The target was a DUF4388 domain-containing protein from an Acidobacteriota bacterium, and the starting design was a 77-residue helical minibinder.

Target sequence: MIFNTTRDKSPQKIRTDVTFAGNLAYVSIFDAVQTIENSRMTGLLIVRSKLHLASVSFNEGTIVDAEANSHNGIKAFREIIEVNSGTFKFTNSETEFAVVISITSNMNFLFDVLTELDNERAKKQGLRNLKDEDF

Starting design: SENLRKSRKIMSIRKAAREKLSPEQEQGYQKKLRKGMDALQKSGKQTLDSIIEIMISLLPPFLKKRERERERERERE

All structures and changes in binding described here were predicted by computation, and none was measured.

Binder helix 1 ran from target A25, Y26 and D31 past F111 and L114 to E82 and D118, which formed salt bridges with binder R14. Helix 2 followed the target surface from T115 to S105, with binder R34 paired to target D112. The next loop and helix 3 touched target Q34, M107 and F111. Binder I10, L33, M37, I51 and M55 together surrounded target F111. Each trial was compared with the parent sequence, meaning the best design up to that point.

## Trial 1: R34N

Given R34N, the binder was predicted to bind the target far worse. In the parent sequence, R34 on helix 2 formed a salt bridge with target D112. Asparagine is shorter and uncharged, so loss of that pairing was the likely cause, although the variant could not be placed reliably on the target. R34 was kept.

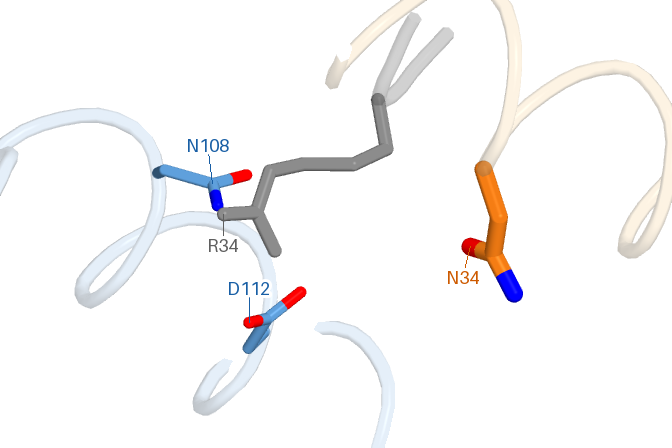
The R34N site beside target N108 and D112, with the old side chain gray, the new one orange and target residues blue. Dashes in these pictures mark polar contacts in a single prediction; some don't hold up in repeat predictions, and the text doesn't count them.

## Trial 2: L33M and Q46Y

With L33M and Q46Y, the binder was expected to bind much less avidly. L33 on helix 2 had rested against target F111, while Q46 in the loop had touched target M107 and hydrogen-bonded to N108. A bulky tyrosine may have been unable to reproduce that bond, but no dependable complex emerged and the replacements could not be judged separately. Both were discarded.

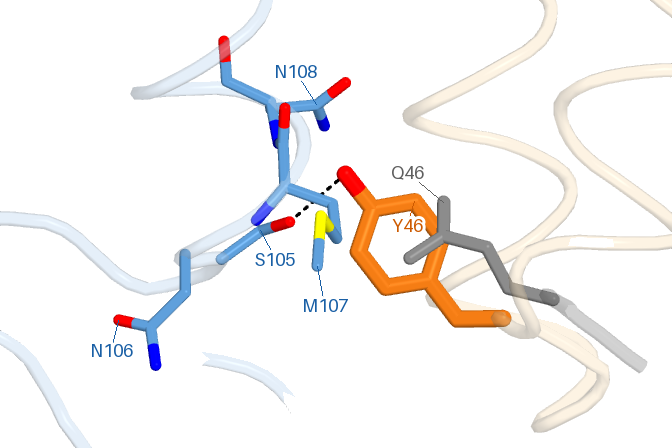
Q46Y with target S105, N106, M107 and N108.

## Trial 3: N3S and T47N

The variant carrying N3S and T47N outperformed the parent sequence in the prediction. On helix 1, N3 had only grazed target D31, whereas the smaller serine settled against it. Neither residue at loop position 47 made steady contact with the target. Binder Q41 also gained a hydrogen bond to the backbone of target T104. The contacts pointed toward S3 without isolating its effect, and both replacements were carried forward.

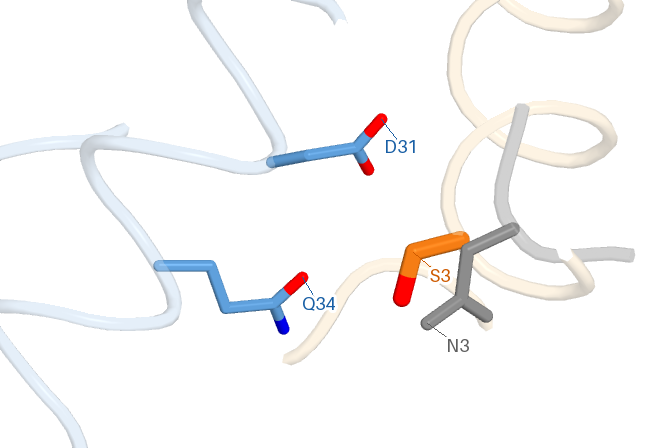
N3S with target D31 and Q34.

## Trial 4: L4F and R18Y

L4F with R18Y, both on helix 1, gave what was probably a worse binder by prediction. Phenylalanine touched target Y26 as leucine had. R18 had lain against target D118 and R121, while tyrosine reached only D118 and offered it no positive charge. Binder R14 moved away from the like charge of target R121 and touched F111, but lost its salt bridge with E82. That loss may have outweighed the gains. Neither replacement was retained.

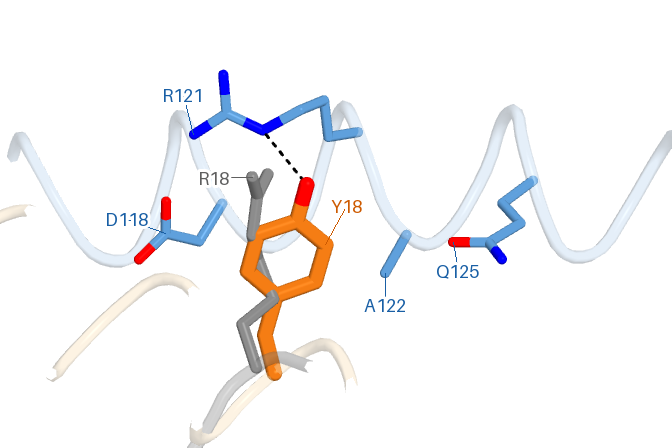
R18Y with target D118, R121, A122 and Q125.

## Trial 5: L4F and M37Q

When L4F was combined with M37Q, the modelled binder was far looser than the parent sequence, and its position on the target was uncertain. L4 had touched target Y26, and M37 on helix 2 had spanned target M107, N108 and F111. A polar amide would plausibly suit that largely nonpolar patch poorly, though L4F could have contributed. The parent sequence stood.

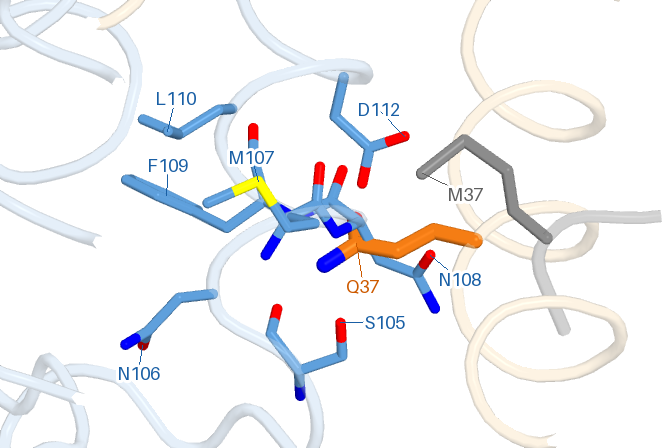
M37Q, laid onto the earlier design's pose, near target M107, N108 and D112.

## Trial 6: I10L

According to the prediction, the I10L variant bound worse than the parent sequence. Leucine preserved this helix 1 position's contact with target F111 and also reached F30, while binder R18 lost contact with target R121. These changes did not clearly explain the decline, and I10 was kept.

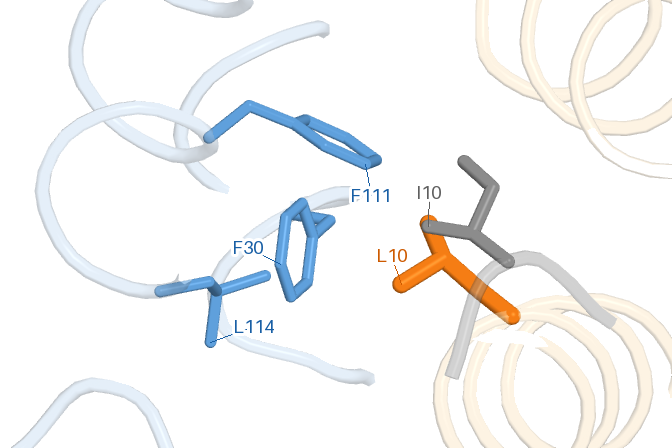
I10L with target F30, F111 and L114.

## Trial 7: E26L and M37L

Given E26L and M37L on helix 2, the binder was predicted to bind better. E26 had placed a negative charge close to target D118, whereas leucine was neutral and only brushed target N119 and A122. L37 still touched target F111 but gave up methionine's contacts with M107 and N108, and binder M11 lost target L114. Relief of charge repulsion was the likeliest source of the gain, although it was not tested alone. Both replacements entered the parent sequence.

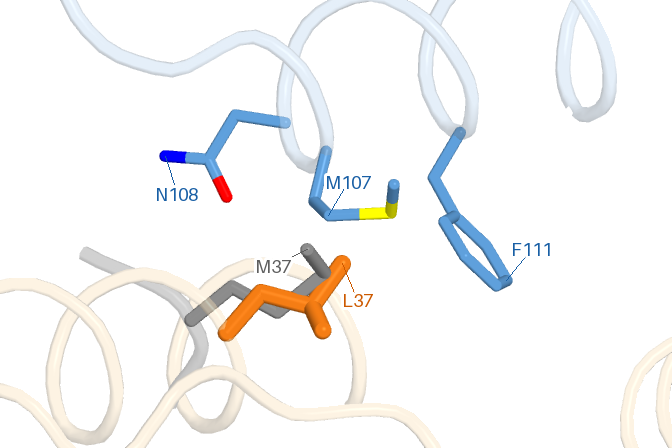
M37L with target M107, N108 and F111.

## Trial 8: M11I

With M11I, the binder was expected to bind far less avidly. M11 on helix 1 now lay against target F30, but the shorter, β-branched isoleucine found no steady partner. Helix 2 also lost contacts, between binder L33 and target F111, binder R34 and target N108, and binder Q41 and the target T104 backbone. Methionine's reach and flexibility may therefore have helped seat the whole binder, and it was retained.

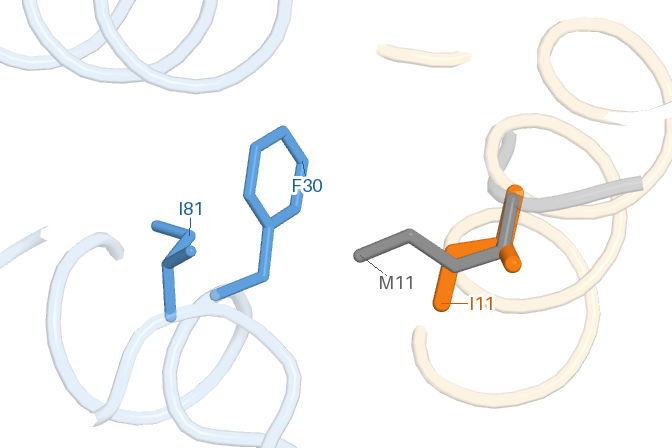
M11I with target F30 and I81.

## Trial 9: L4F and R14V

The variant with L4F and R14V fell far below the parent sequence in predicted binding and yielded no reliable binding arrangement. L4 had contacted target Y26. R14 on helix 1 had formed salt bridges with target E82 and D118 and lain along L114. Valine has neither the charge nor the length for this role, a plausible explanation that the accompanying L4F left unproven. Both were dropped.

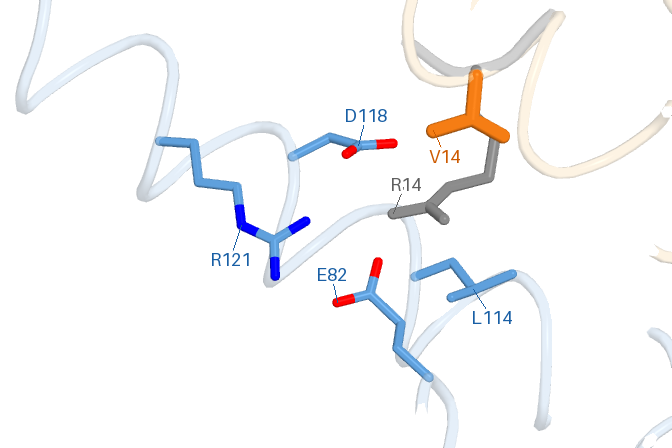
R14V, laid onto the earlier design's pose, with target E82, L114, D118 and R121.

## Trial 10: L33F

L33F alone produced what was probably a better binder by prediction. Both side chains met target F111, but the aromatic ring presumably offered it a broader nonpolar surface. On helix 1, binder I10 gained contact with target F30 and L4 left Y26, while binder S3 and the terminal S1 gained hydrogen bonds to the backbones of target S28 and Y26, respectively. F33 was carried forward.

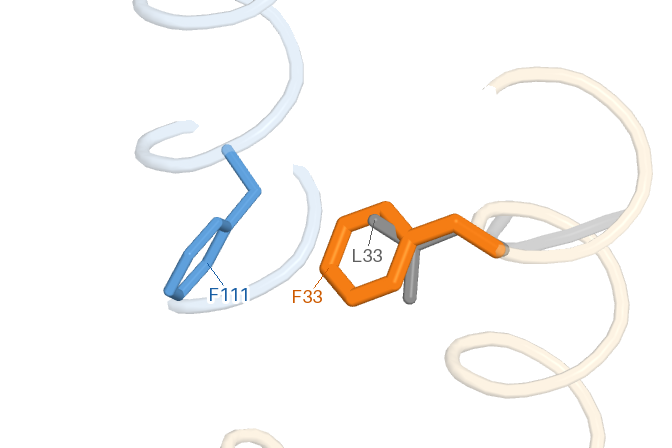
L33F with target F111.

## Trial 11: F33Y

When F33Y was evaluated, the modelled binder was much looser than the parent sequence. Tyrosine hydrogen-bonded to target T115 but no longer rested on F111. Binder S1 lost its bond to target Y26, and binder M11 lost target F30. The added hydroxyl apparently drew the ring out of its nonpolar site, at a cost the new bond did not repay. F33 stayed.

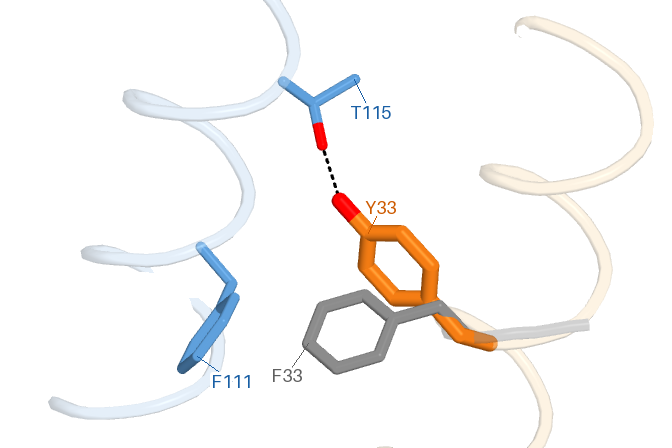
F33Y with target F111 and T115.

## Trial 12: N47A and I51Y

According to the prediction, the variant with N47A and I51Y bound worse. Loop position 47 only skimmed target Q34 in either form, and tyrosine on helix 3 touched target M107 and F111 as isoleucine had. Binder R14 gained a hydrogen bond to the target L114 backbone, but binder Q46 lost its bond to target N108 and binder M55 left F111. The larger Y51 may have crowded its neighbours, though its effect was not isolated. Neither replacement was kept.

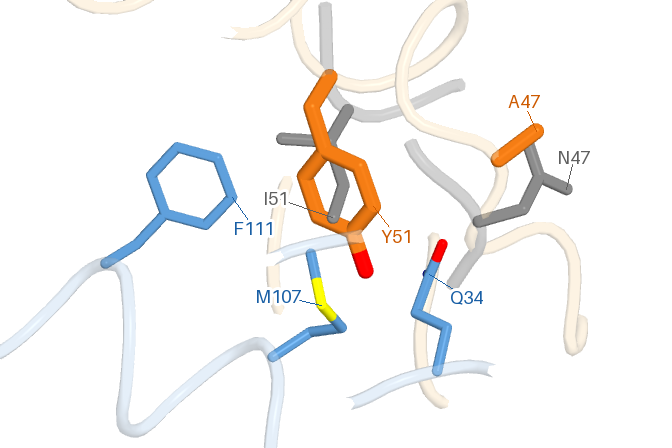
I51Y and N47A with target Q34, M107 and F111.

## Trial 13: S7A

Given S7A, the binder was predicted to bind about as before. S7 on helix 1 now made only slight contact with target S28 and F30, while alanine sat against F30. Either small side chain seemed to fit, with the hydroxyl contributing little. The parent sequence kept S7.

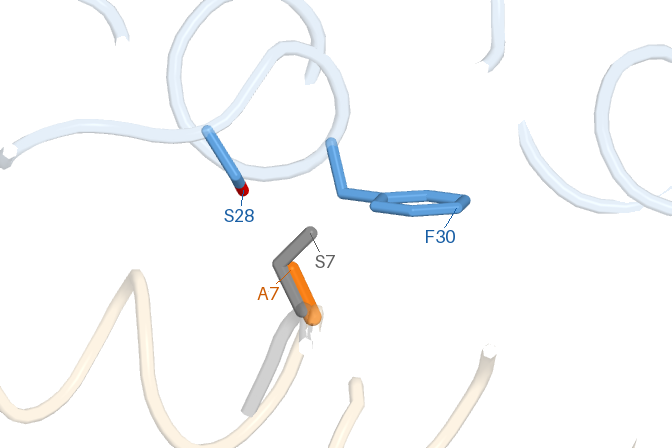
S7A with target S28 and F30.

## Trial 14: F33G

With F33G, the binder was expected to bind much less avidly. Glycine scarcely reached target F111. Binder L4 and R34 gained contacts with target D31 and D112, respectively, but binder S1 and S3 lost their hydrogen bonds to target Y26, S28 and D31. Removing the ring probably left a cavity, and glycine may also have destabilized helix 2. F33 was retained.

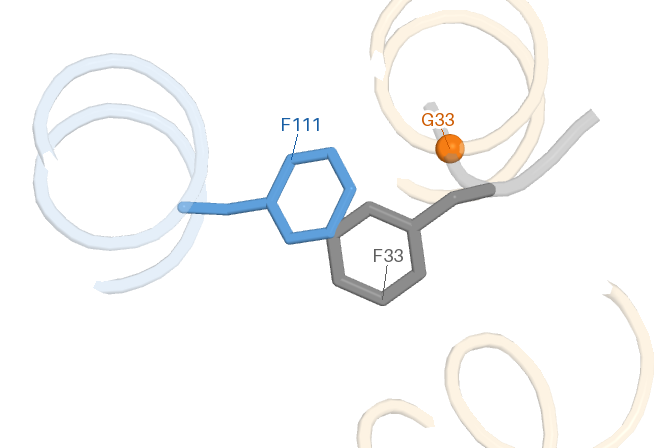
F33G with target F111.

## Trial 15: L4A and L37M

The variant carrying L4A and L37M outperformed the parent sequence in the prediction. L4 had come to rest on target A25, whereas alanine met Y26. The restored methionine again reached target M107 and N108 as well as F111, although binder M55 lost contact with F111. Wider coverage at position 37, less bulk at position 4, or both could have accounted for the gain. Both replacements were adopted.

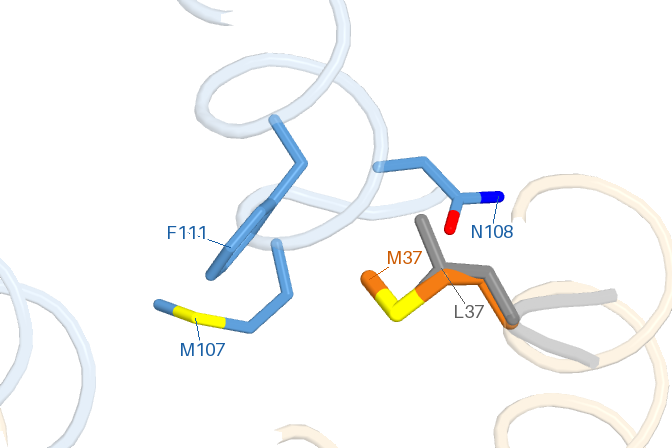
L37M with target M107, N108 and F111.

## Trial 16: R14Q

R14Q gave a binder predicted to be far worse, with no trustworthy placement on the target. R14 had paired with target E82 and D118, lain along L114 and hydrogen-bonded to its backbone. Glutamine is polar but shorter and neutral. This single replacement supported the inference that arginine's charge and reach mattered, despite the like charge of nearby target R121. R14 was kept.

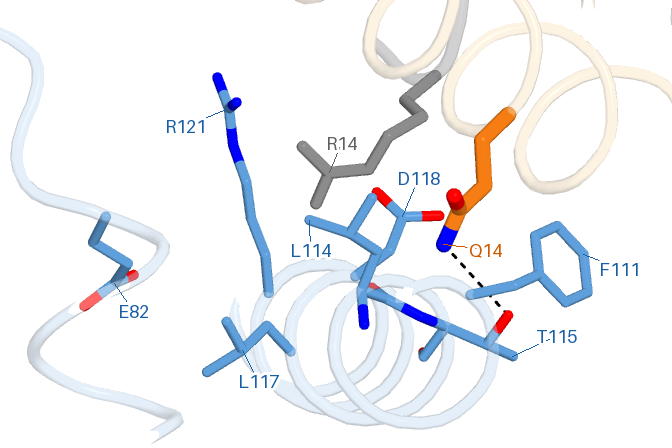
R14Q with target E82, L114, D118 and R121.

## Trial 17: Q41L

When Q41L was evaluated, the modelled binder was about as tight as the parent sequence. Leucine on helix 2 kept the contact with target S105 but lost glutamine's hydrogen bonds to N108 and the T104 backbone. Binder M55 regained target F111. Either those bonds contributed little or nonpolar contact made up for them. Q41 remained.

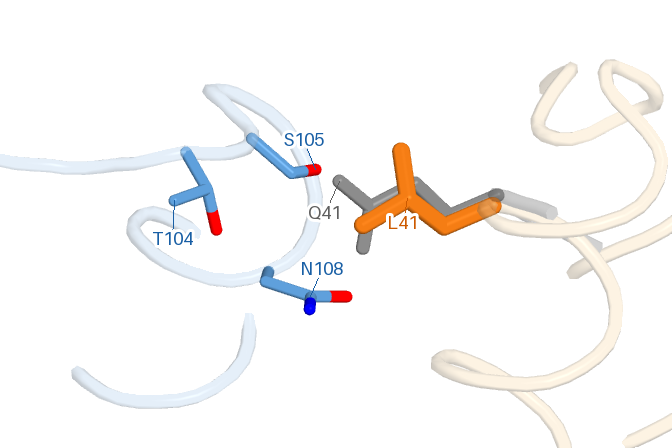
Q41L with target T104, S105 and N108.

## Final design

The best design came from trial 15 and differed from the start by N3S, L4A, E26L, L33F and T47N. Its interface was modelled with confidence, and it was predicted to bind far better than the starting design.

Final sequence: SESARKSRKIMSIRKAAREKLSPEQLQGYQKKFRKGMDALQKSGKQNLDSIIEIMISLLPPFLKKRERERERERERE

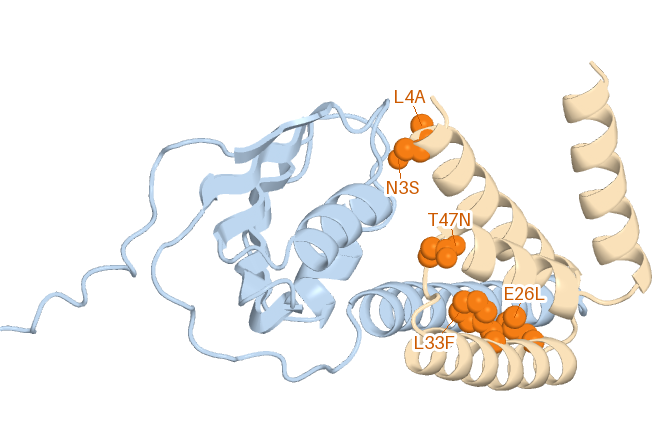
The final complex, with the target pale blue, the binder pale orange and side chains that differ from the start shown as orange spheres.

The predictions favored a close-fitting nonpolar surface over target F30, M107 and F111. Phenylalanine was the best residue tried at binder position 33, with isoleucine preferred at 10 and methionine at 11. Methionine at 37 and isoleucine at 51 completed that surface, although their contributions were not isolated.

Around this core, the predictions favored arginine at binder position 14 for target E82 and D118, and at 34 for target D112. The best design also paired R18 with target D118, placed a neutral residue at 26, and hydrogen-bonded to target N108 through D38 and Q46. Small residues at 3 and 4 lay against the target stretch from Y26 to D31, while position 7 tolerated alanine and position 41 leucine.

The predictions argued against short, neutral substitutes for R14 or R34, a β-branched residue at 11, and a hydroxyl-bearing ring or missing side chain at 33. On the weaker evidence of paired replacements, they also disfavored an acid at 26, glutamine at 37, and bulky aromatic residues at 4, 18, 46 and 51.